# A nanobody against a DUF6673 protein, substitution by substitution

The surface this nanobody covers is mostly helical, with exposed aromatic and aliphatic side chains bordered by charged and polar ones. It belongs to a DUF6673 domain-containing protein from Oscillospiraceae, and the sequence used may be just one domain of that protein. Every structure and effect described here is predicted, and none comes from a binding measurement.

Target sequence: MRINGVELPLDLYDLETAGRVQKALCNLSQELGALERKDVDWCESLREQMGAICRFFDTAFGKGTARRLFGRRQNLRSGYDAVNEFFRAFYEIRSRPDML

Starting nanobody: EVQLVESGGGLVQAGGSLRLSCAASGFTISGGWMYWYRQAPGKEREWVAAILHFNFTDYADSVKGRFTISRDNSKNTVYLQMNSLKPEDTAVYYCNVFVVSSSNTLKYYWGQGTQVTVSS

Co-folded model of the target and the binder:
């Protein structure tokens, strides 16, 4: 798949890749869900959300992926757009009849 | 029993509006990723809109500025407000939800769809 001009290979027939992706999705869900329930400073919340998104991409695609996607000036809208693009590609692969 | 049920479809004139609802039962949508898709006859299903954590939203280019996705956690329901409807918007509209259970199981839910028909 291609996100923010970066090519991110996603082969869910590869069991190691599938395992990393499932772990990354579970972590993202837990971290963002917990943040929605926290009573924290507004700016701290934005930073922690971006951190969770960066960890998601690094867990799913390898160390340094978030830096390639978002660069030095991280933008939370860009972060959520990338997550949405991932879910669209993930859905398309998971809808195929031959999926392991 | 777990269900997603779409409603609010129907026949409408071009330029009109409709509001689709997707009501969830048997699970809570507030921790999930929620989507609208549509499928016209003879075409592949296409993504329309997404709503993520903290109410971040995104839309397909073909519907930007005309459609709005939202949610009401107290009613366990996600919505699609469709304005300035065009005949090209004619399709069956599907709600889709991804959630992760407390046992780290990824769950996918699809509704049965609701028909939207836009006449010229």

Numbering runs sequentially along each chain rather than following an antibody scheme. At the start, the nanobody's CDR2 lies across the target's Leu32, Glu36 and Tyr80, while CDR3 covers Cys26, Phe87 and Phe90. Trp33 in CDR1 also meets target Phe87, and framework residues reach Arg88 and Tyr91.

All substitutions are in the nanobody. Each variant is compared with the parent, meaning the best design up to that point.

## The CDR1 edge and the CDR2 loop

S30G removes the side chain of a CDR1 serine that has no consistent contact with the target. Predicted binding is essentially unchanged, so the parent stays. Glycine makes no steady contact either, and there is probably little here to lose.

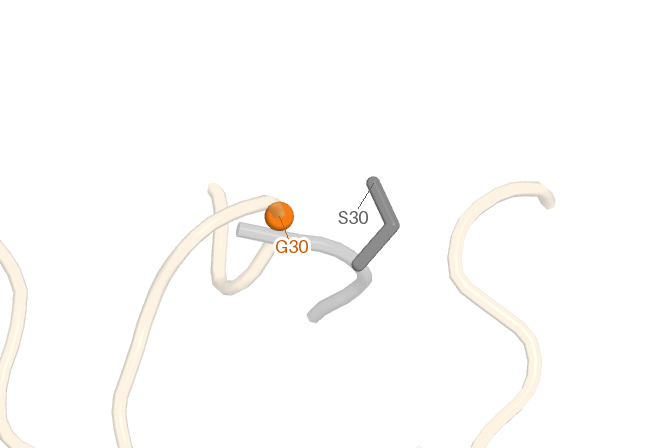
Close-up of S30G, with no target residue near enough to draw; close-ups show the old side chain in gray, the new one in orange and target residues in blue. Only one of the repeated predictions is pictured each time, with dashes for its possible hydrogen bonds; some don't hold up in repeat predictions, and the text doesn't count them.

F56V replaces a CDR2 phenylalanine that rests against the target's Leu76, Arg77 and Tyr80. The variant is predicted to bind about as well as the parent and is not kept. Valine retains only Tyr80, which suggests that a nonpolar contact there matters more than the ring's extra reach.

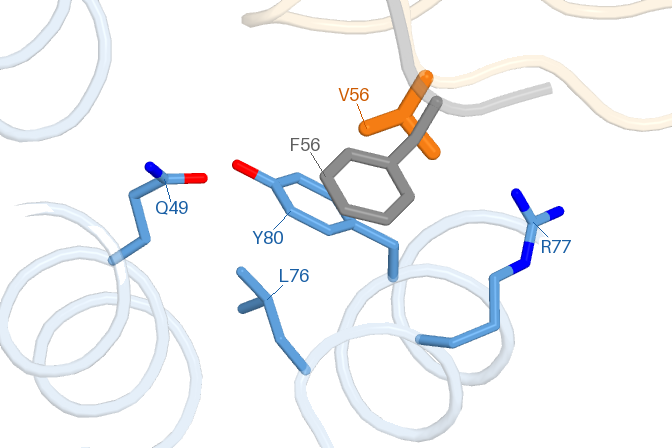
F56V beside target Leu76, Arg77 and Tyr80.

L52F and H53F come together in CDR2, where Leu52 touches target Tyr80 and Val83, and His53 touches Leu32 and Glu36. The pair makes no real difference to predicted binding and is dropped. Phe52 meets Tyr80 and Asn84, Phe53 shifts toward Ser29, Leu32 and Gly33, and the nanobody's Tyr108 stops leaning on target Arg94. The rings seem to exchange contacts for others of similar value.

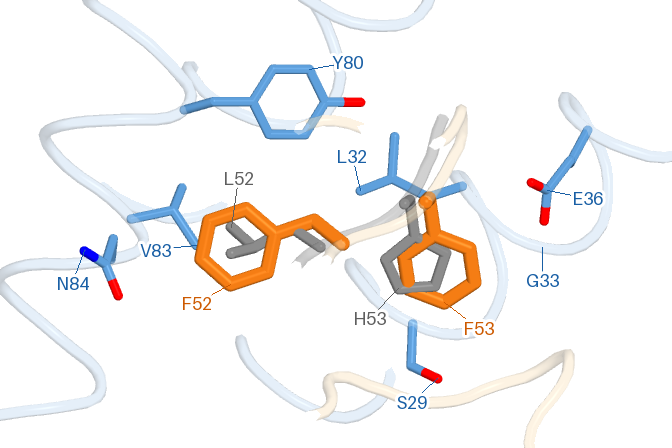
L52F and H53F among target Leu32, Glu36, Tyr80, Val83 and Asn84.

## CDR2, CDR3 and the rim of the site

The next variant combines F56Y with Y108W. Phe56 lies against target Leu76, Arg77 and Tyr80, while Tyr108 in CDR3 contacts Phe90 and hydrogen-bonds to Arg94. Predicted binding is stronger, and this becomes the parent.

Tyr56 keeps Arg77 and Tyr80 and adds a hydrogen bond to target Asp81, something phenylalanine cannot offer. Trp108 gives up the hydrogen bond to Arg94 but spans Phe87, Phe90 and Arg94. Either the new polar contact or the broader aromatic coverage could help, and this variant cannot separate them.

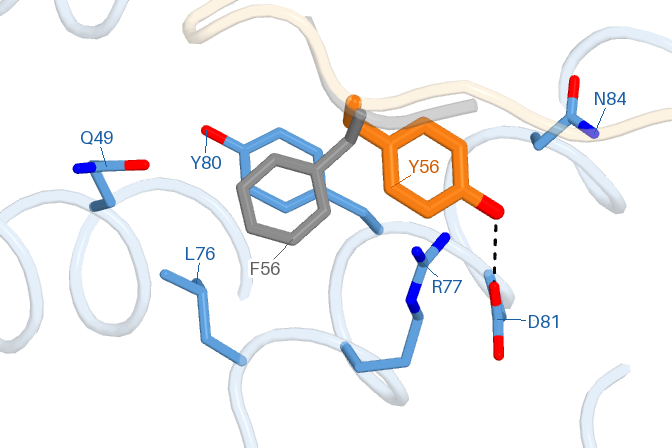
The F56Y substitution with target Arg77, Tyr80 and Asp81.

S30Y puts a large ring in place of the CDR1 serine, which still has no steady partner. Modelled binding stays level, and the serine remains. Tyr30 reaches target Arg37, and the nanobody's Trp33 picks up Leu25. A contact with a flexible arginine at the rim may simply be worth little.

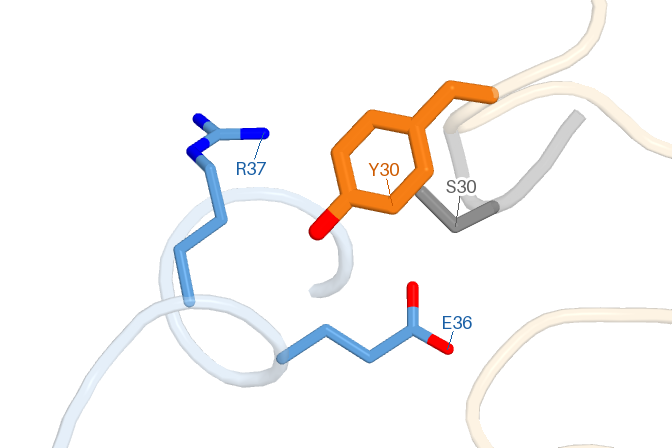
S30Y near target Glu36 and Arg37.

H53F now appears with W108F. In the parent, His53 sits against target Leu32 and Glu36, and Trp108 against Phe87, Phe90 and Arg94. Predicted binding is comparable, so neither is adopted. Phe53 again covers Ser29, Leu32 and Gly33, while Phe108 exchanges Phe87 for Tyr91. Unless the effects cancel, position 108 does not specifically need tryptophan.

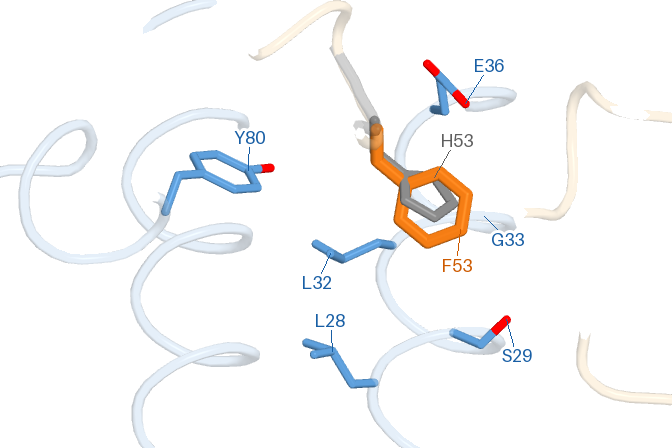
H53F alongside target Ser29, Leu32, Gly33 and Glu36.

N104R and L106F alter CDR3, where Asn104 only grazes target Gln22, Cys26 and Gln30, and Leu106 rests on Gln22, Leu25 and Cys26. There is no appreciable change in predicted binding, and the parent stands. Arg104 hydrogen-bonds to Gln22 through backbone, and Phe106 trades Cys26 for Phe90. The nanobody's His53 also switches from packing to hydrogen bonding with target Glu36. The extra bulk appears to rearrange the contacts without improving the fit.

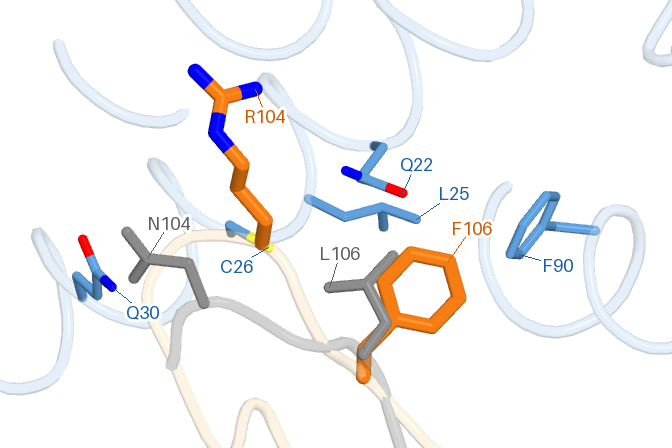
N104R and L106F facing target Gln22, Leu25, Cys26 and Phe90.

## Around the target's Tyr80, Cys26 and Glu36

S30Y is paired with Y56K. Ser30 has no regular partner, whereas Tyr56 contacts target Arg77 and Tyr80 and hydrogen-bonds to Asp81. Predicted binding is much weaker, and the variant is discarded.

Tyr30 touches Glu36 and Arg37, but Lys56 keeps only Tyr80 and forms no salt bridge with Asp81. New links from nanobody Gly31 to target Ser29 and from nanobody Asp58 to target Arg88 do not compensate. Since S30Y alone is neutral in this parent, the lysine is the likely cause.

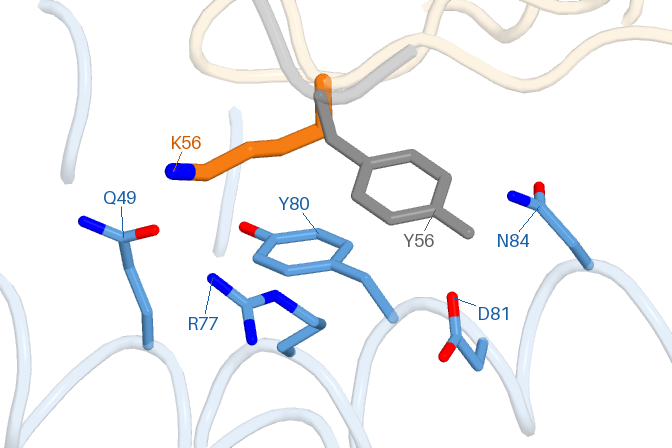
Y56K with target Arg77, Tyr80 and Asp81.

Y56D, on its own, puts a negative charge in place of that same tyrosine and its hydrogen bond to target Asp81. Again the prediction is for far weaker binding, so Tyr56 stays.

The new contacts look attractive: Asp56 forms a salt bridge with Arg77, hydrogen-bonds to Asn84 and still touches Tyr80. The nanobody's Asp58 also moves off target Asp81 and pairs with Arg88. A plausible explanation is that the cost of stripping water from a carboxylate, plus the loss of the tyrosine's interactions, outweighs these gains.

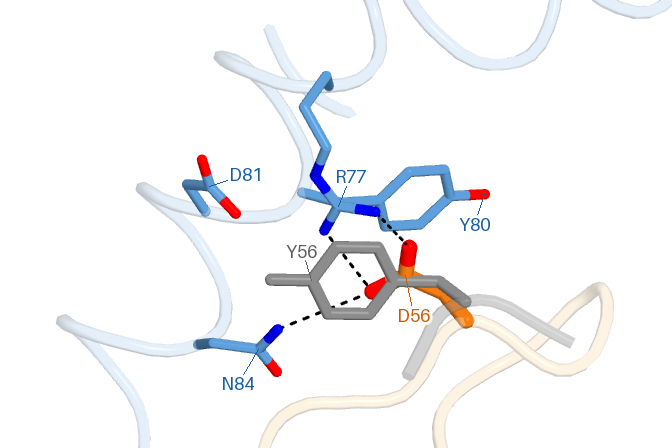
Y56D among target Arg77, Tyr80, Asp81 and Asn84.

N104G removes the CDR3 side chain that brushes target Gln22, Cys26 and Gln30. Expected binding hardly moves, and the parent is retained. Glycine stays in marginal contact with Gln22 and Cys26. Together with the arginine variant, this suggests that the side chain at 104 contributes little.

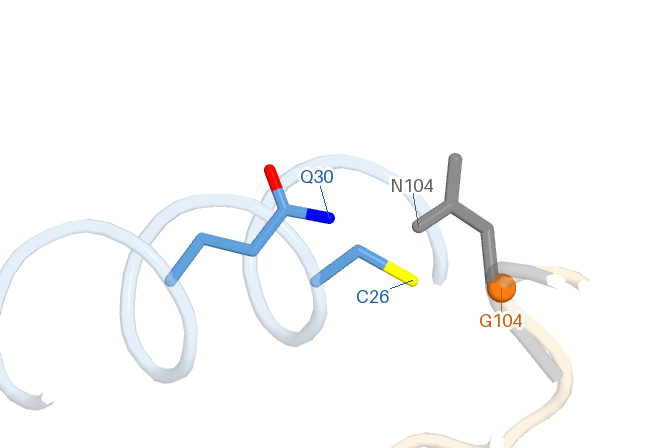
N104G near target Cys26 and Gln30.

S30T comes with F54E. Ser30 lacks a steady contact, but Phe54 in CDR2 nestles against target Leu35, Glu36 and Gln49, with a backbone hydrogen bond to Glu36. This variant has weaker predicted binding and is set aside.

Thr30 skims Glu36 and Arg37, and Glu54 is left with only a faint contact to Glu36. The nanobody's His53 gains target Gln49 and Tyr80, and Gly31 bonds to Ser29, without making up the loss. Position 30 tolerates other substitutions, so the likelier problem is replacing a well-seated ring with an acid beside another acid.

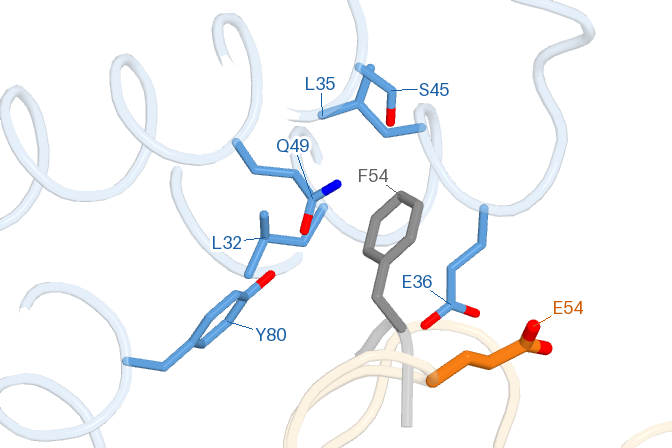
F54E beside target Leu35, Glu36 and Gln49.

G31S and Y56T change a CDR1 glycine that lightly touches target Ser29 and Glu36, and the tyrosine spanning Arg77, Tyr80 and Asp81. Binding is predicted to be far weaker, and neither is carried forward. Ser31 just grazes Ser29, and Thr56 reaches only Tyr80.

The loss fits the other tyrosine replacements, although G31S may contribute. Size alone is an incomplete explanation, because valine can stand in for the original phenylalanine. Threonine may suffer from being both more polar than valine and too short to reach Asp81.

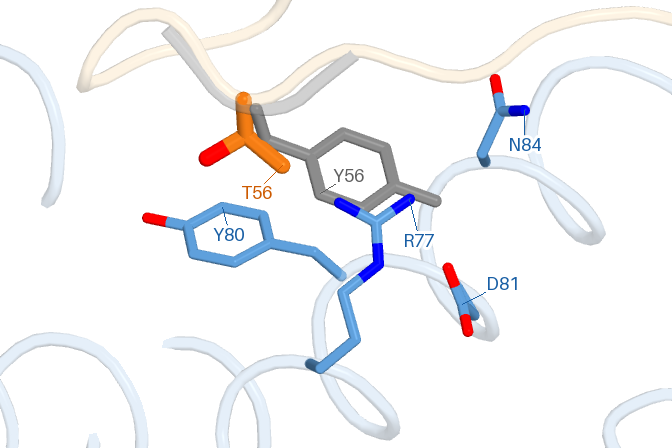
Y56T with target Arg77, Tyr80 and Asp81.

L52M replaces a CDR2 leucine that, in this parent, contacts only target Val83. The result is stronger predicted binding and a new parent. Met52 lies against Tyr80 and Asn84, the nanobody's Tyr35 gains a hydrogen bond to Asn84, and Asn104 settles against target Cys26.

Phenylalanine at 52 reaches the same residues without a gain, albeit alongside H53F in an earlier parent. Methionine's advantage may therefore be its flexible, unbranched chain, which could fill the space while letting neighbors seat properly.

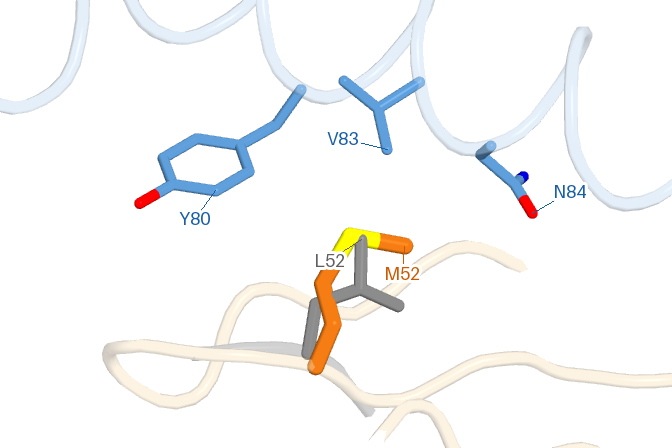
L52M against target Tyr80, Val83 and Asn84.

## The Phe87 patch and neighboring CDR1

F98L removes the CDR3 ring that contacts target Leu25 and Phe87. Predicted binding weakens, so the phenylalanine stays. Leucine holds only Phe87, and hydrogen bonds from nanobody Tyr35 to target Asn84 and from nanobody Arg45 to target Tyr91 disappear, though Gly31 gains one to Ser29. The smaller side chain probably underfills this hydrophobic patch.

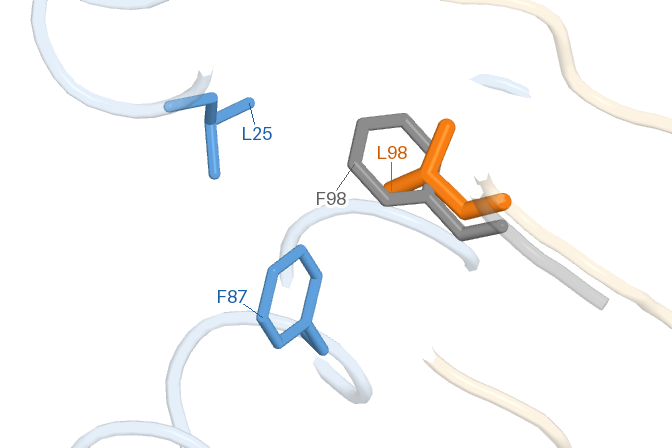
F98L next to target Leu25 and Phe87.

F98W enlarges the same ring, again starting from contacts with target Leu25 and Phe87. Here predicted binding is stronger, and the variant becomes the parent. Trp98 covers Phe87, Phe90 and Ser95, while the nanobody's Trp33 takes up Leu25 and Tyr35 adds a hydrogen bond to the backbone of target Asn84.

As with leucine, Gly31 bonds to Ser29 and Arg45 loses its bond to Tyr91, so those shifts cannot explain the opposite outcomes. The order from leucine to phenylalanine to tryptophan points instead to the value of a broad aromatic surface.

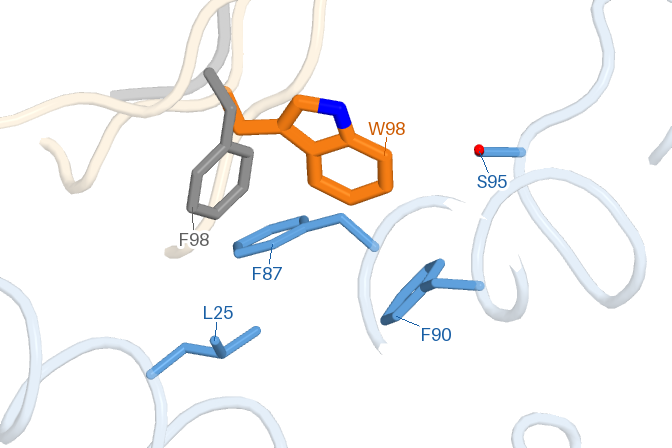
F98W with target Leu25, Phe87, Phe90 and Ser95.

G31P replaces the CDR1 glycine, which now makes a backbone hydrogen bond to target Ser29. Predicted binding is about the same, and glycine is kept. Proline only brushes Ser29 and Gly33, and the bond from nanobody Tyr35 to the target Asn84 backbone also goes. The contacts do not explain why these losses cost so little.

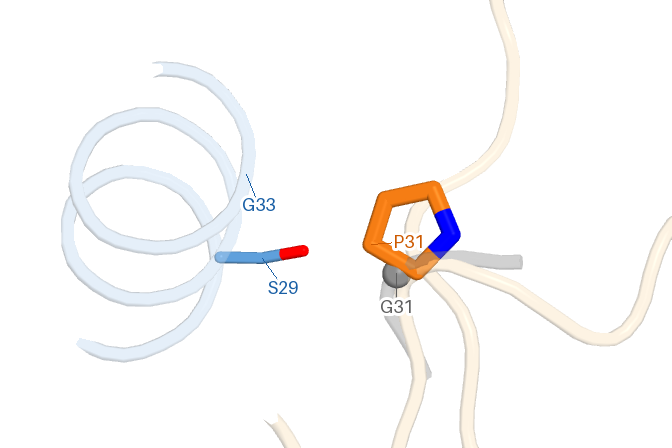
G31P near target Ser29 and Gly33.

## The complete interface

The best design carries L52M, F56Y, F98W and Y108W. Its predicted binding is far stronger than the starting nanobody's, and the interface is modelled with confidence.

Final nanobody: EVQLVESGGGLVQAGGSLRLSCAASGFTISGGWMYWYRQAPGKEREWVAAIMHFNYTDYADSVKGRFTISRDNSKNTVYLQMNSLKPEDTAVYYCNVWVVSSSNTLKWYWGQGTQVTVSS

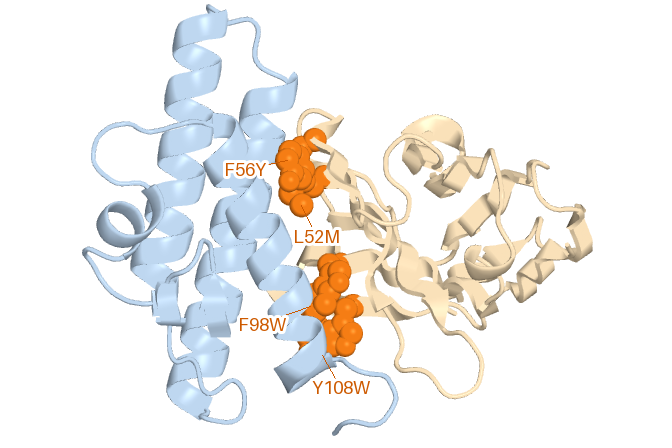
The final complex, with the target in pale blue, the nanobody in pale orange and side chains that differ from the start as orange spheres.

The predictions favor aromatic coverage of the target's Phe87, Phe90 and Tyr91. Tryptophan does best of the residues tried at nanobody position 98, and position 108 appears to accept different rings. Trp33, Tyr35, Tyr37 and Trp110 complete that coverage, though they are never varied.

Along target Tyr80, the models prefer flexible, hydrophobic methionine at nanobody position 52 and tyrosine at 56, whose hydroxyl reaches target Asp81. Phenylalanine at 54 appears to suit the target's Leu35 and Gln49. Nanobody positions 30, 53, 104 and 106 look more permissive, with no predicted gain from the larger side chains tried.

The predictions argue against shrinking position 98, placing an acid at 54 beside target Glu36, or replacing Tyr56 with a charged or short polar residue, even one that forms a salt bridge.